# A minibinder against a Flavobacterium DUF2691 family protein

Target, a DUF2691 family protein from Flavobacterium (possibly one domain of it): MIIKKIIIAGKSDETVLSITLKDILYCIDNPSSYKWNLLWIEGIGTYEDSILDFEAKINELNNGIQFEFDELIKLSDSMHQILELTLIADLKVEKLIRYETDTQMYKNCKYVIELIDSCFWEFTSSDINTIEIIKQKFDGVFDVENVNFLSL

Starting binder: MRRRRRRRRRRFGRPPNPSRVEALEELRQMRREFKIEFERQLERATNSEEYDEVLQMYIKFFAEMREEMKEINRQ

The two are predicted to dock like this:
């Protein structure tokens, strides 16, 4: 099993990262077939009555909160800006937990989508076709150098 | 997972330059504090015009913080 990680930084002259969670999610084939858990979020937006209460709820639950794909799209549309995010997906709901290490998370989850410091996305998956679609669709996409996911 | 290093014990004098990891953590904390104040100001807005004015001010601020974080992440 080959697992790859890419960075999605967008255009270098942007003051706000224009690539949204929705943009990335739409690159995945049949995304509704997966189970999705949001493990961490910080953002600016109007999702639910209070974004701060929503963040606290997700961030304190053992395995985050499971979302249906349509709910993830609504979340993305409700945010003026996401500042931090960790989102995991797999066919098996029992794999959607908080892992002790990031390496365990990348090995066990079909998709791991992260937003780092409001600056760039990281996309980690064995779905090489989706990774190639992302590289073709967005600017500022890089392979992670010196990472050997074959040993995972 | 961000590795949490034990801080080196300070002797006479202290280093003037925080590590890249510490610099990012300080910016994240400041960003969190501003975000809390931003949400309080949004709650005070009484109409959509006031809401949009507050939102635009904080969008600009978060963009400036993003530029600082980008520079640190490149180091």
């Amino acid at each position: 099993m080959i697992i790859k990680k890419i960075i999605i930084a967008g255009k270098s002259d942007e003051t706000v990262l224009s690539i949204t969670l929705k943009d990335i999610l739409y690159c995945i084939d049949n995304p509704s077939s997966y189970k999705w858990n949001l493990l961490w979020i910080e953002g600016i937006g109007t999702y639910e009555d209070s974004i701060l209460d929503f963040e606290a709820k997700i961030n304190e639950l053992n395995n985050g909160i499971q979302f249906e794909f349509d709910e993830l799209i609504k979340l993305s549309d409700s945010m003026h800006q996401i500042l931090e995010l960790t989102l995991i997906a797999d066919l098996k709901v029992e794999k959607l937990i908080r892992y002790e290490t990031d390496t365990q998370m990348y090995k066990n989850c079909k998709y791991v989508i992260e937003l780092i410091d409001s600056c760039f996305w990281e996309f980690t998956s064995s779905d090489i076709n989706t990774i190639e679609i992302i590289k073709q669709k967005f600017d500022g996409v890089f392979d992670v150098e010196n990472v050997n996911f074959l040993s995972l | 997972m961000r590795r949490r290093r034990r801080r080196r014990r300070r002797r006479f004098g202290r280093p003037p330059n925080p590590s890249r990891v510490e610099a990012l953590e300080e910016l994240r904390q400041m960003r969190r504090e501003f975000k809390i104040e931003f949400e309080r100001q949004l709650e005070r807005a009484t109409n959509s015009e006031e809401y949009d004015e507050v939102l635009q001010m904080y969008i600009k601020f978060f963009a400036e913080m993003r530029e600082e974080m980008k520079e640190i992440n490149r180091q």

All structures and binding effects here are model predictions, and experiments might show something different.

## The helical binding face and its surroundings

Trial 1 makes the edit L55R, which leaves predicted binding about unchanged. L55, in the binder's second helix, rests against target H80. Arginine keeps that contact and adds a hydrogen bond to the histidine. As the binder repositions, its R8 forms a salt bridge with target E114, while its R31 stops packing against target E84. These changes may offset each other, and the starting design remains the baseline.

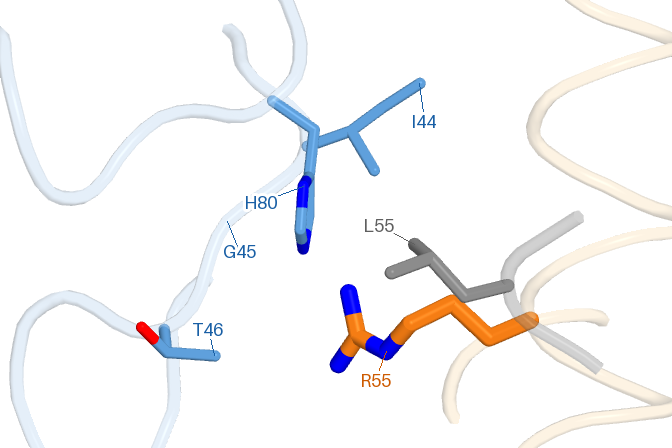
L55R near target I44, T46 and H80, with the old side chain in gray, the new one in orange and target residues in blue. These views use one predicted model apiece and draw its polar contacts as dashes; some don't hold up in repeat predictions, and the text doesn't count them.

In trial 2, M1H+K35Y is a far poorer predicted binder and is dropped. The binder's terminal M1 only grazes target D102. Its K35, in the first helix, lies against target G43 and L83, hydrogen-bonds to the G43 backbone and forms a salt bridge with target E55. The variant cannot be placed reliably on the target. Replacing that flexible, positive side chain with a neutral ring is a plausible cause, although the edits are not separated.

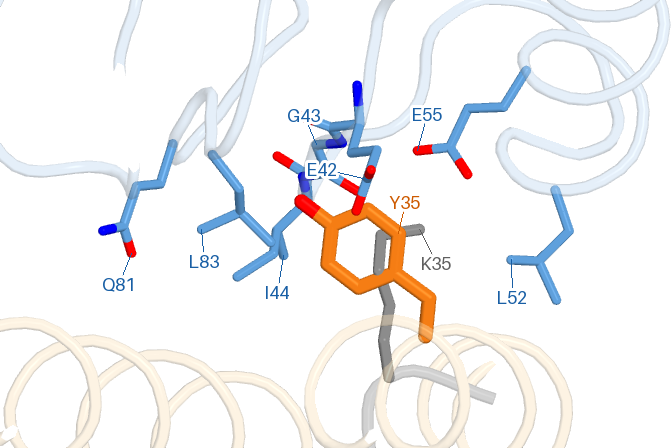
K35Y, laid onto the earlier design's pose, near target E42, G43, E55 and L83.

Trial 3 tests R66I, which is predicted to be harmless but is not adopted. R66, in the second helix, hydrogen-bonds to the backbone of target E14, S118 and C119, and also touches V16 and L17. Isoleucine cannot make those side-chain bonds and contacts only target T15 and S118. The binder shifts, however, and its E67 and K70 gain hydrogen bonds to target T15, which may compensate.

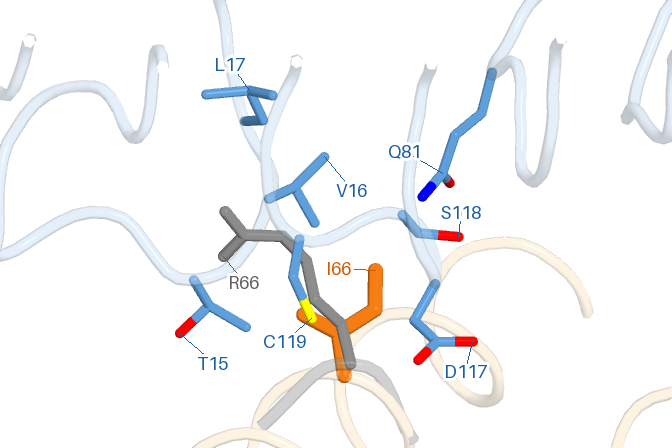
R66I among target T15, V16, L17, S118 and C119.

With R28Y+R31L in trial 4, the predicted effect is strongly negative, and the baseline stands. Both arginines belong to the first helix: R28 pairs with target D117, while R31 pairs with target E42 and E84 and lies against L83. Neither replacement can form a salt bridge, and no dependable binding geometry emerges. This acidic surface probably needs positive partners, though the share of each arginine is unknown.

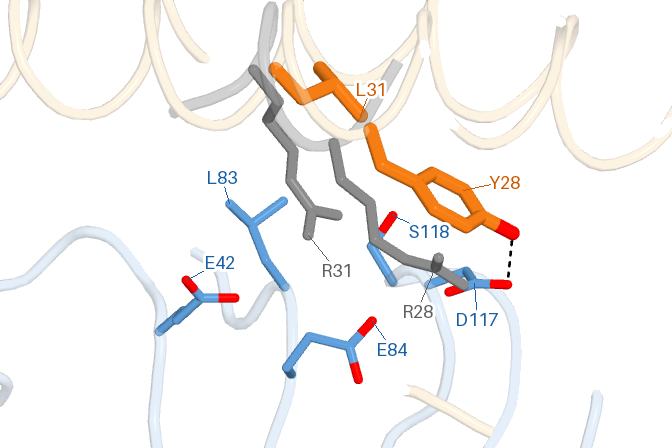
R28Y+R31L beside target E42, L83, E84 and D117.

F61Y+E68K, in trial 5, ranks far lower and is set aside. Neither second-helix residue touches the target consistently in the baseline, yet the variant's placement becomes uncertain. Interface contacts do not explain this. The added hydroxyl or the charge reversal might disturb the binder's own fold.

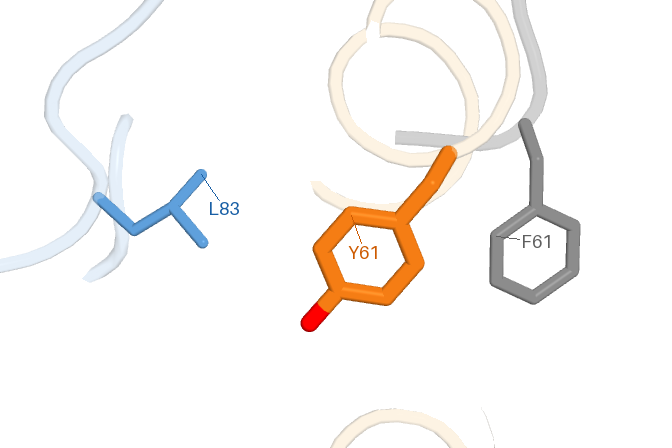
F61Y, laid onto the earlier design's pose, near target L83.

## The D117 region, the E55 region and the binder's tail

Trial 6 introduces L24F+N73Y, which is predicted to boost binding and becomes the baseline. Position 24, in the first helix, only brushes target D117 before and after the edit. Near the end of the second helix, N73 hydrogen-bonds to D117. Tyrosine preserves that bond and lays its ring against target D117, C119 and F120, while a shift brings binder E67 against target T15. Covering nonpolar surface while keeping a polar contact plausibly explains the gain, but neither edit is tested alone.

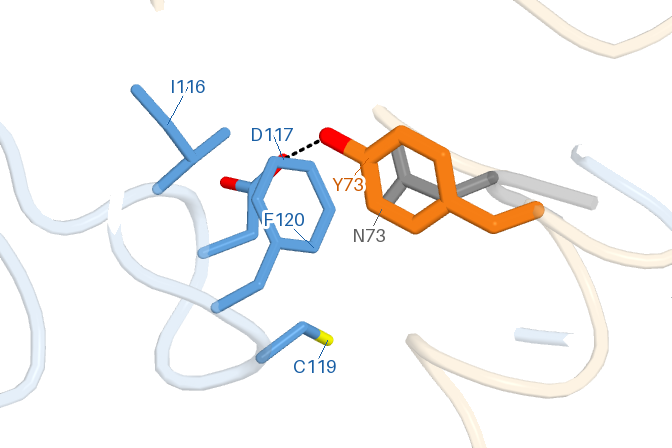
N73Y beside target I116, D117, C119 and F120.

In trial 7, R2P+K35R is predicted to diminish binding and is not kept. Position 2, in the binder's arginine-rich tail, has no lasting target contact as either residue. R35 retains the lysine's bonds to target G43 and E55 and adds a salt bridge with target E42. The binder moves, though, and its R31 no longer packs against target E84, so the new charge pair may come at the expense of fit.

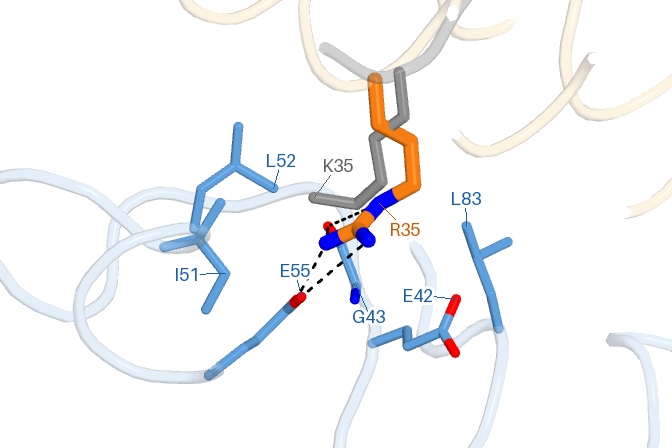
K35R among target E42, G43, L52, E55 and L83.

R7S, the edit in trial 8, has an essentially neutral predicted effect. Neither arginine nor serine at this tail position engages the target steadily, so there is apparently little to lose or gain. The baseline keeps R7.

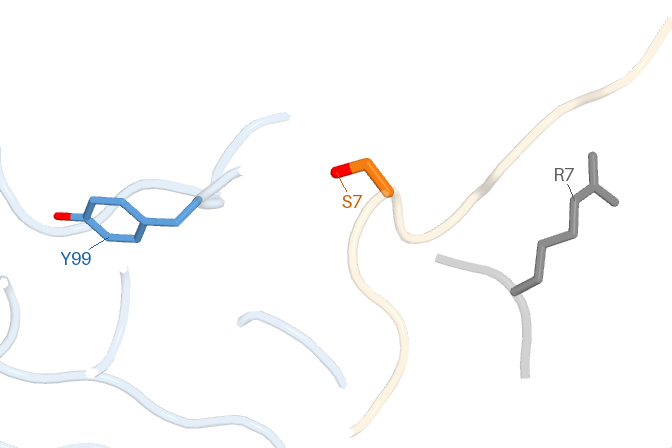
R7S, with the old binder laid onto the new pose, near target Y99.

Trial 9 combines R7F+Y73W and ranks level with the baseline, which is retained. Position 7 again finds no steady partner. Tryptophan at 73 still hydrogen-bonds to target D117 and touches F120, but packs against I116 in place of D117 and C119. After a shift, a backbone hydrogen bond also links binder I59 to target Q81. The site seems to accept either aromatic side chain able to donate a hydrogen bond.

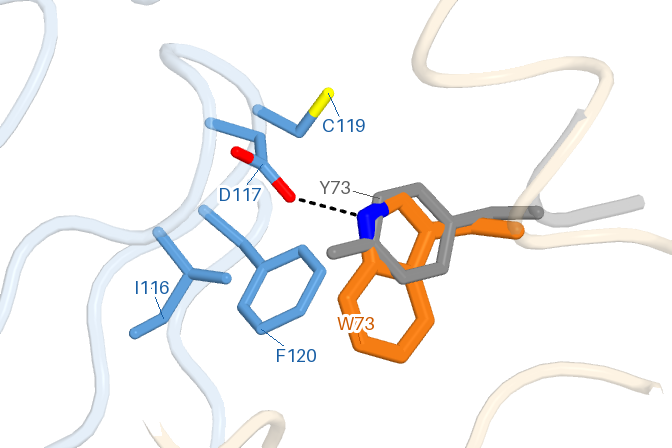
Y73W beside target I116, D117, C119 and F120.

Trial 10 applies K35R alone, giving a poorer predicted binder that is discarded. Arginine again bridges to target E42 and E55, and now touches L52 too. In the altered arrangement, binder F38 gains contact with target I44, but binder Y58 loses it, and binder E39 leaves target I51. K35R is thus enough to account for the direction of trial 7. Its broader tip may fit less well than lysine despite the added salt bridge.

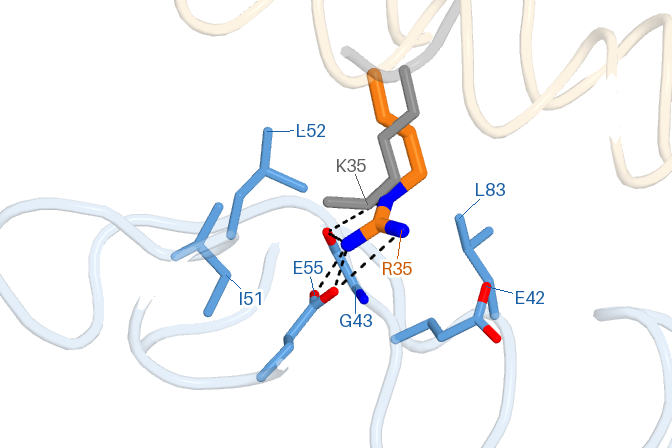
K35R near target E42, G43, I51, L52, E55 and L83.

## The surface around H80, I44 and L83

In trial 11, M1L+L55P is predicted to be very harmful and is rejected. Position 1 has no regular target partner either way, and P55 still touches target H80. The rest of the interface rearranges: binder R31, K35 and Y58 lose packing against target E84, G43 and I44, respectively. Binder R10, F38 and Y51 gain contacts with target D102, I44 and T46. Since arginine is tolerated at 55, the likely problem is proline distorting the helix, although M1L cannot be excluded.

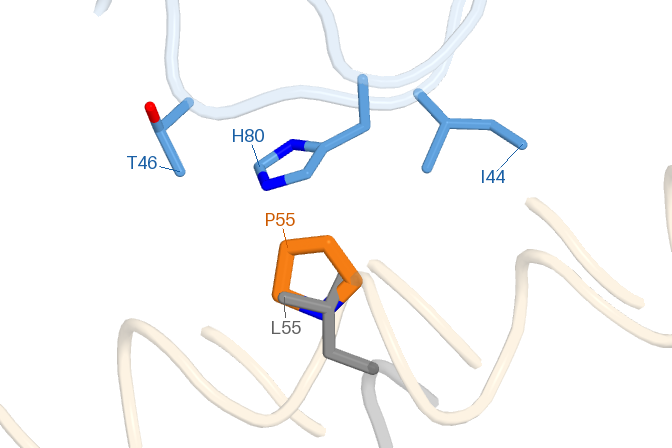
L55P near target I44, T46 and H80.

Trial 12, R6D+F12K, makes no appreciable difference to predicted binding and is not carried forward. In the tail, R6 skims target W40 and N59, whereas aspartate holds no steady contact. F12 gives up a faint contact with target I116, and lysine settles against target W40. Tolerance of such different chemistry suggests that these contacts are peripheral.

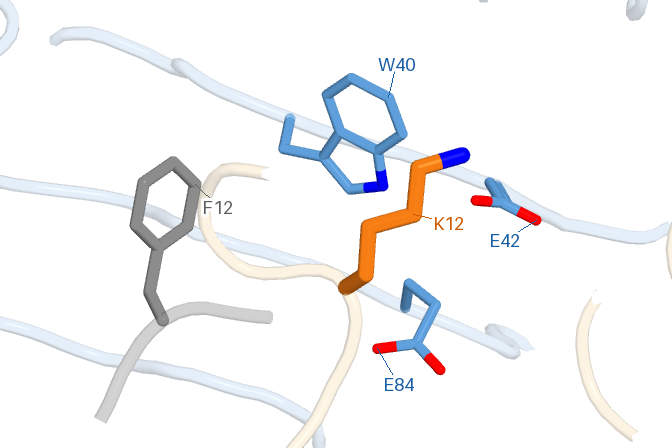
F12K, with the old binder laid onto the new pose, near target W40, E42 and E84.

F62M, in trial 13, ranks higher and becomes the baseline. Both side chains reach from the second helix to target I44 and L83. Elsewhere, binder K35 gains packing against target E42, and binder E67 loses it against target T15. The gain belongs to this single edit, but the unchanged partners at 62 do not explain it. Flexible methionine may follow this hydrophobic surface more closely than a rigid ring.

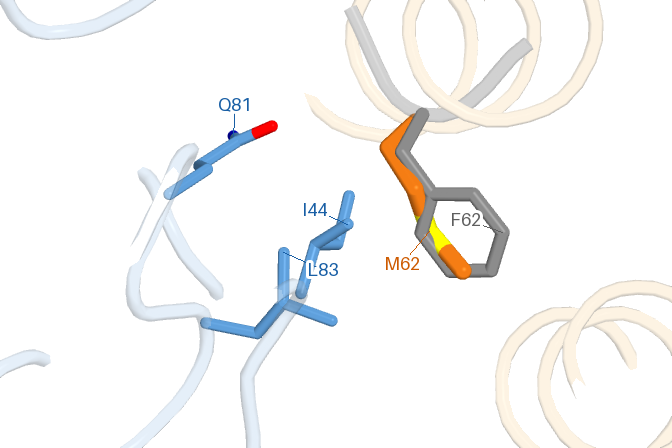
F62M beside target I44, Q81 and L83.

## The tail and the E14 loop

Trial 14 applies R7S to this baseline, and the variant ranks about the same. Here R7 forms a salt bridge with target E84, which serine loses. The binder also shifts, separating its R32 from target E55. Both charge pairs appear dispensable, perhaps because binder R31 and K35 serve the same glutamates. The edit is not kept.

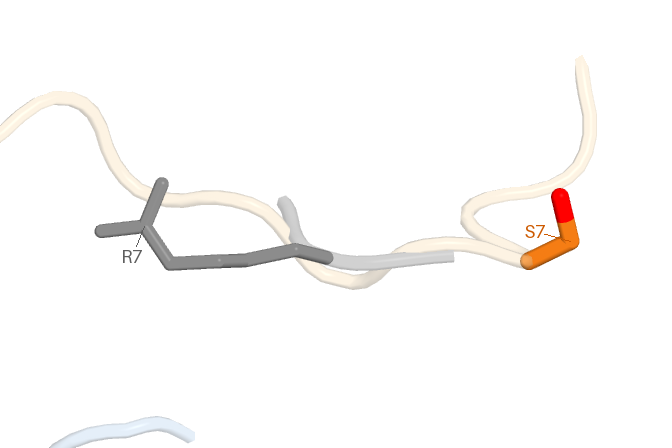
R7S, with the old binder laid onto the new pose and no target residue close enough to draw.

In trial 15, R2P alone is predicted to be harmless, and the baseline is unchanged. Neither residue contacts the target consistently. Proline is probably easier to accommodate in this loop than in a helix, and the result supports K35R as the cause of the decline in trial 7.

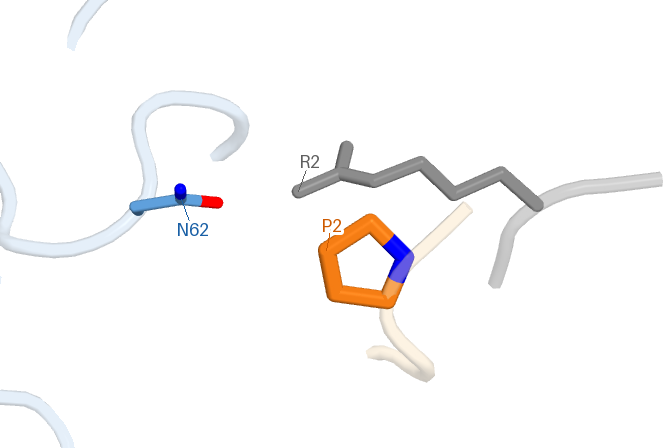
R2P, with the old binder laid onto the new pose, near target N62.

Trial 16 pairs R7S+E67Q, with no clear predicted effect, and is not adopted. Position 7 again loses its salt bridge with target E84. E67, in the second helix, only grazes target E14 and T15, whereas glutamine hydrogen-bonds to the E14 backbone. With a shift, binder R14 and Y73 reach target F149, and binder M69 reaches target C119. These added contacts bring no net predicted benefit.

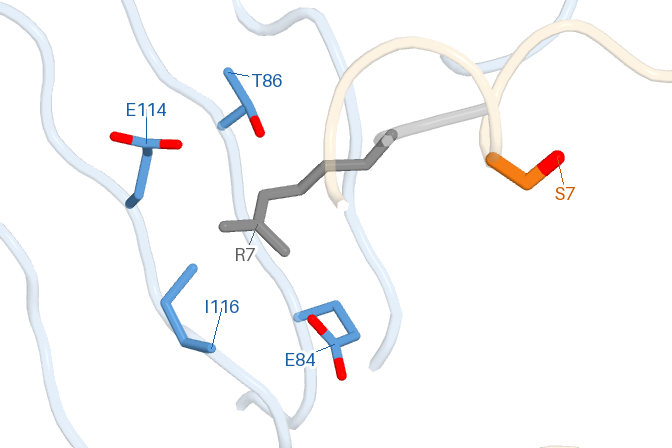
R7S near target E84, T86, E114 and I116.

## The resulting design and the target's preferences

The best design comes from trial 13 and carries L24F+F62M+N73Y. It ranks far higher than the start, with a confidently predicted interface.

Final binder: MRRRRRRRRRRFGRPPNPSRVEAFEELRQMRREFKIEFERQLERATNSEEYDEVLQMYIKFMAEMREEMKEIYRQ

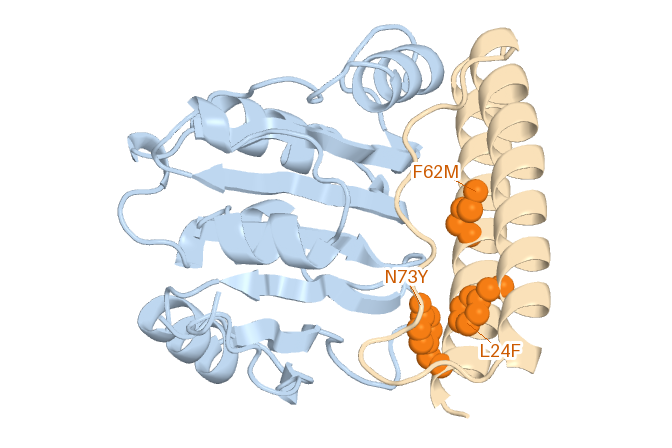
The whole final complex, with the target in pale blue, the binder in pale orange and side chains that differ from the start as orange spheres.

The predictions favor a first helix that offers positive charge to the target's acidic residues: R28 to D117, R31 to E42 and E84, and K35 to E55. At 35, lysine is preferred to arginine.

On the second helix, they favor hydrophobic cover for target I44 and L83, supplied by Y58 and M62, with methionine preferred to phenylalanine at 62. Position 73, tested only in combined edits, appears to suit an aromatic hydrogen-bond donor that reaches target D117 and F120. Position 55 accepts leucine or arginine against target H80, and R66 can give way to isoleucine despite its hydrogen bonds. Tail positions 2, 6, 7 and 12 tolerate the changes tried.

The predictions argue against removing R28 and R31 together and against F61Y+E68K. With less certainty, because each accompanies an edit at position 1, they also disfavor tyrosine at 35 and proline at 55. An extra salt bridge or hydrogen bond does not by itself ensure better predicted binding, and the fit of the whole helical face seems to matter more.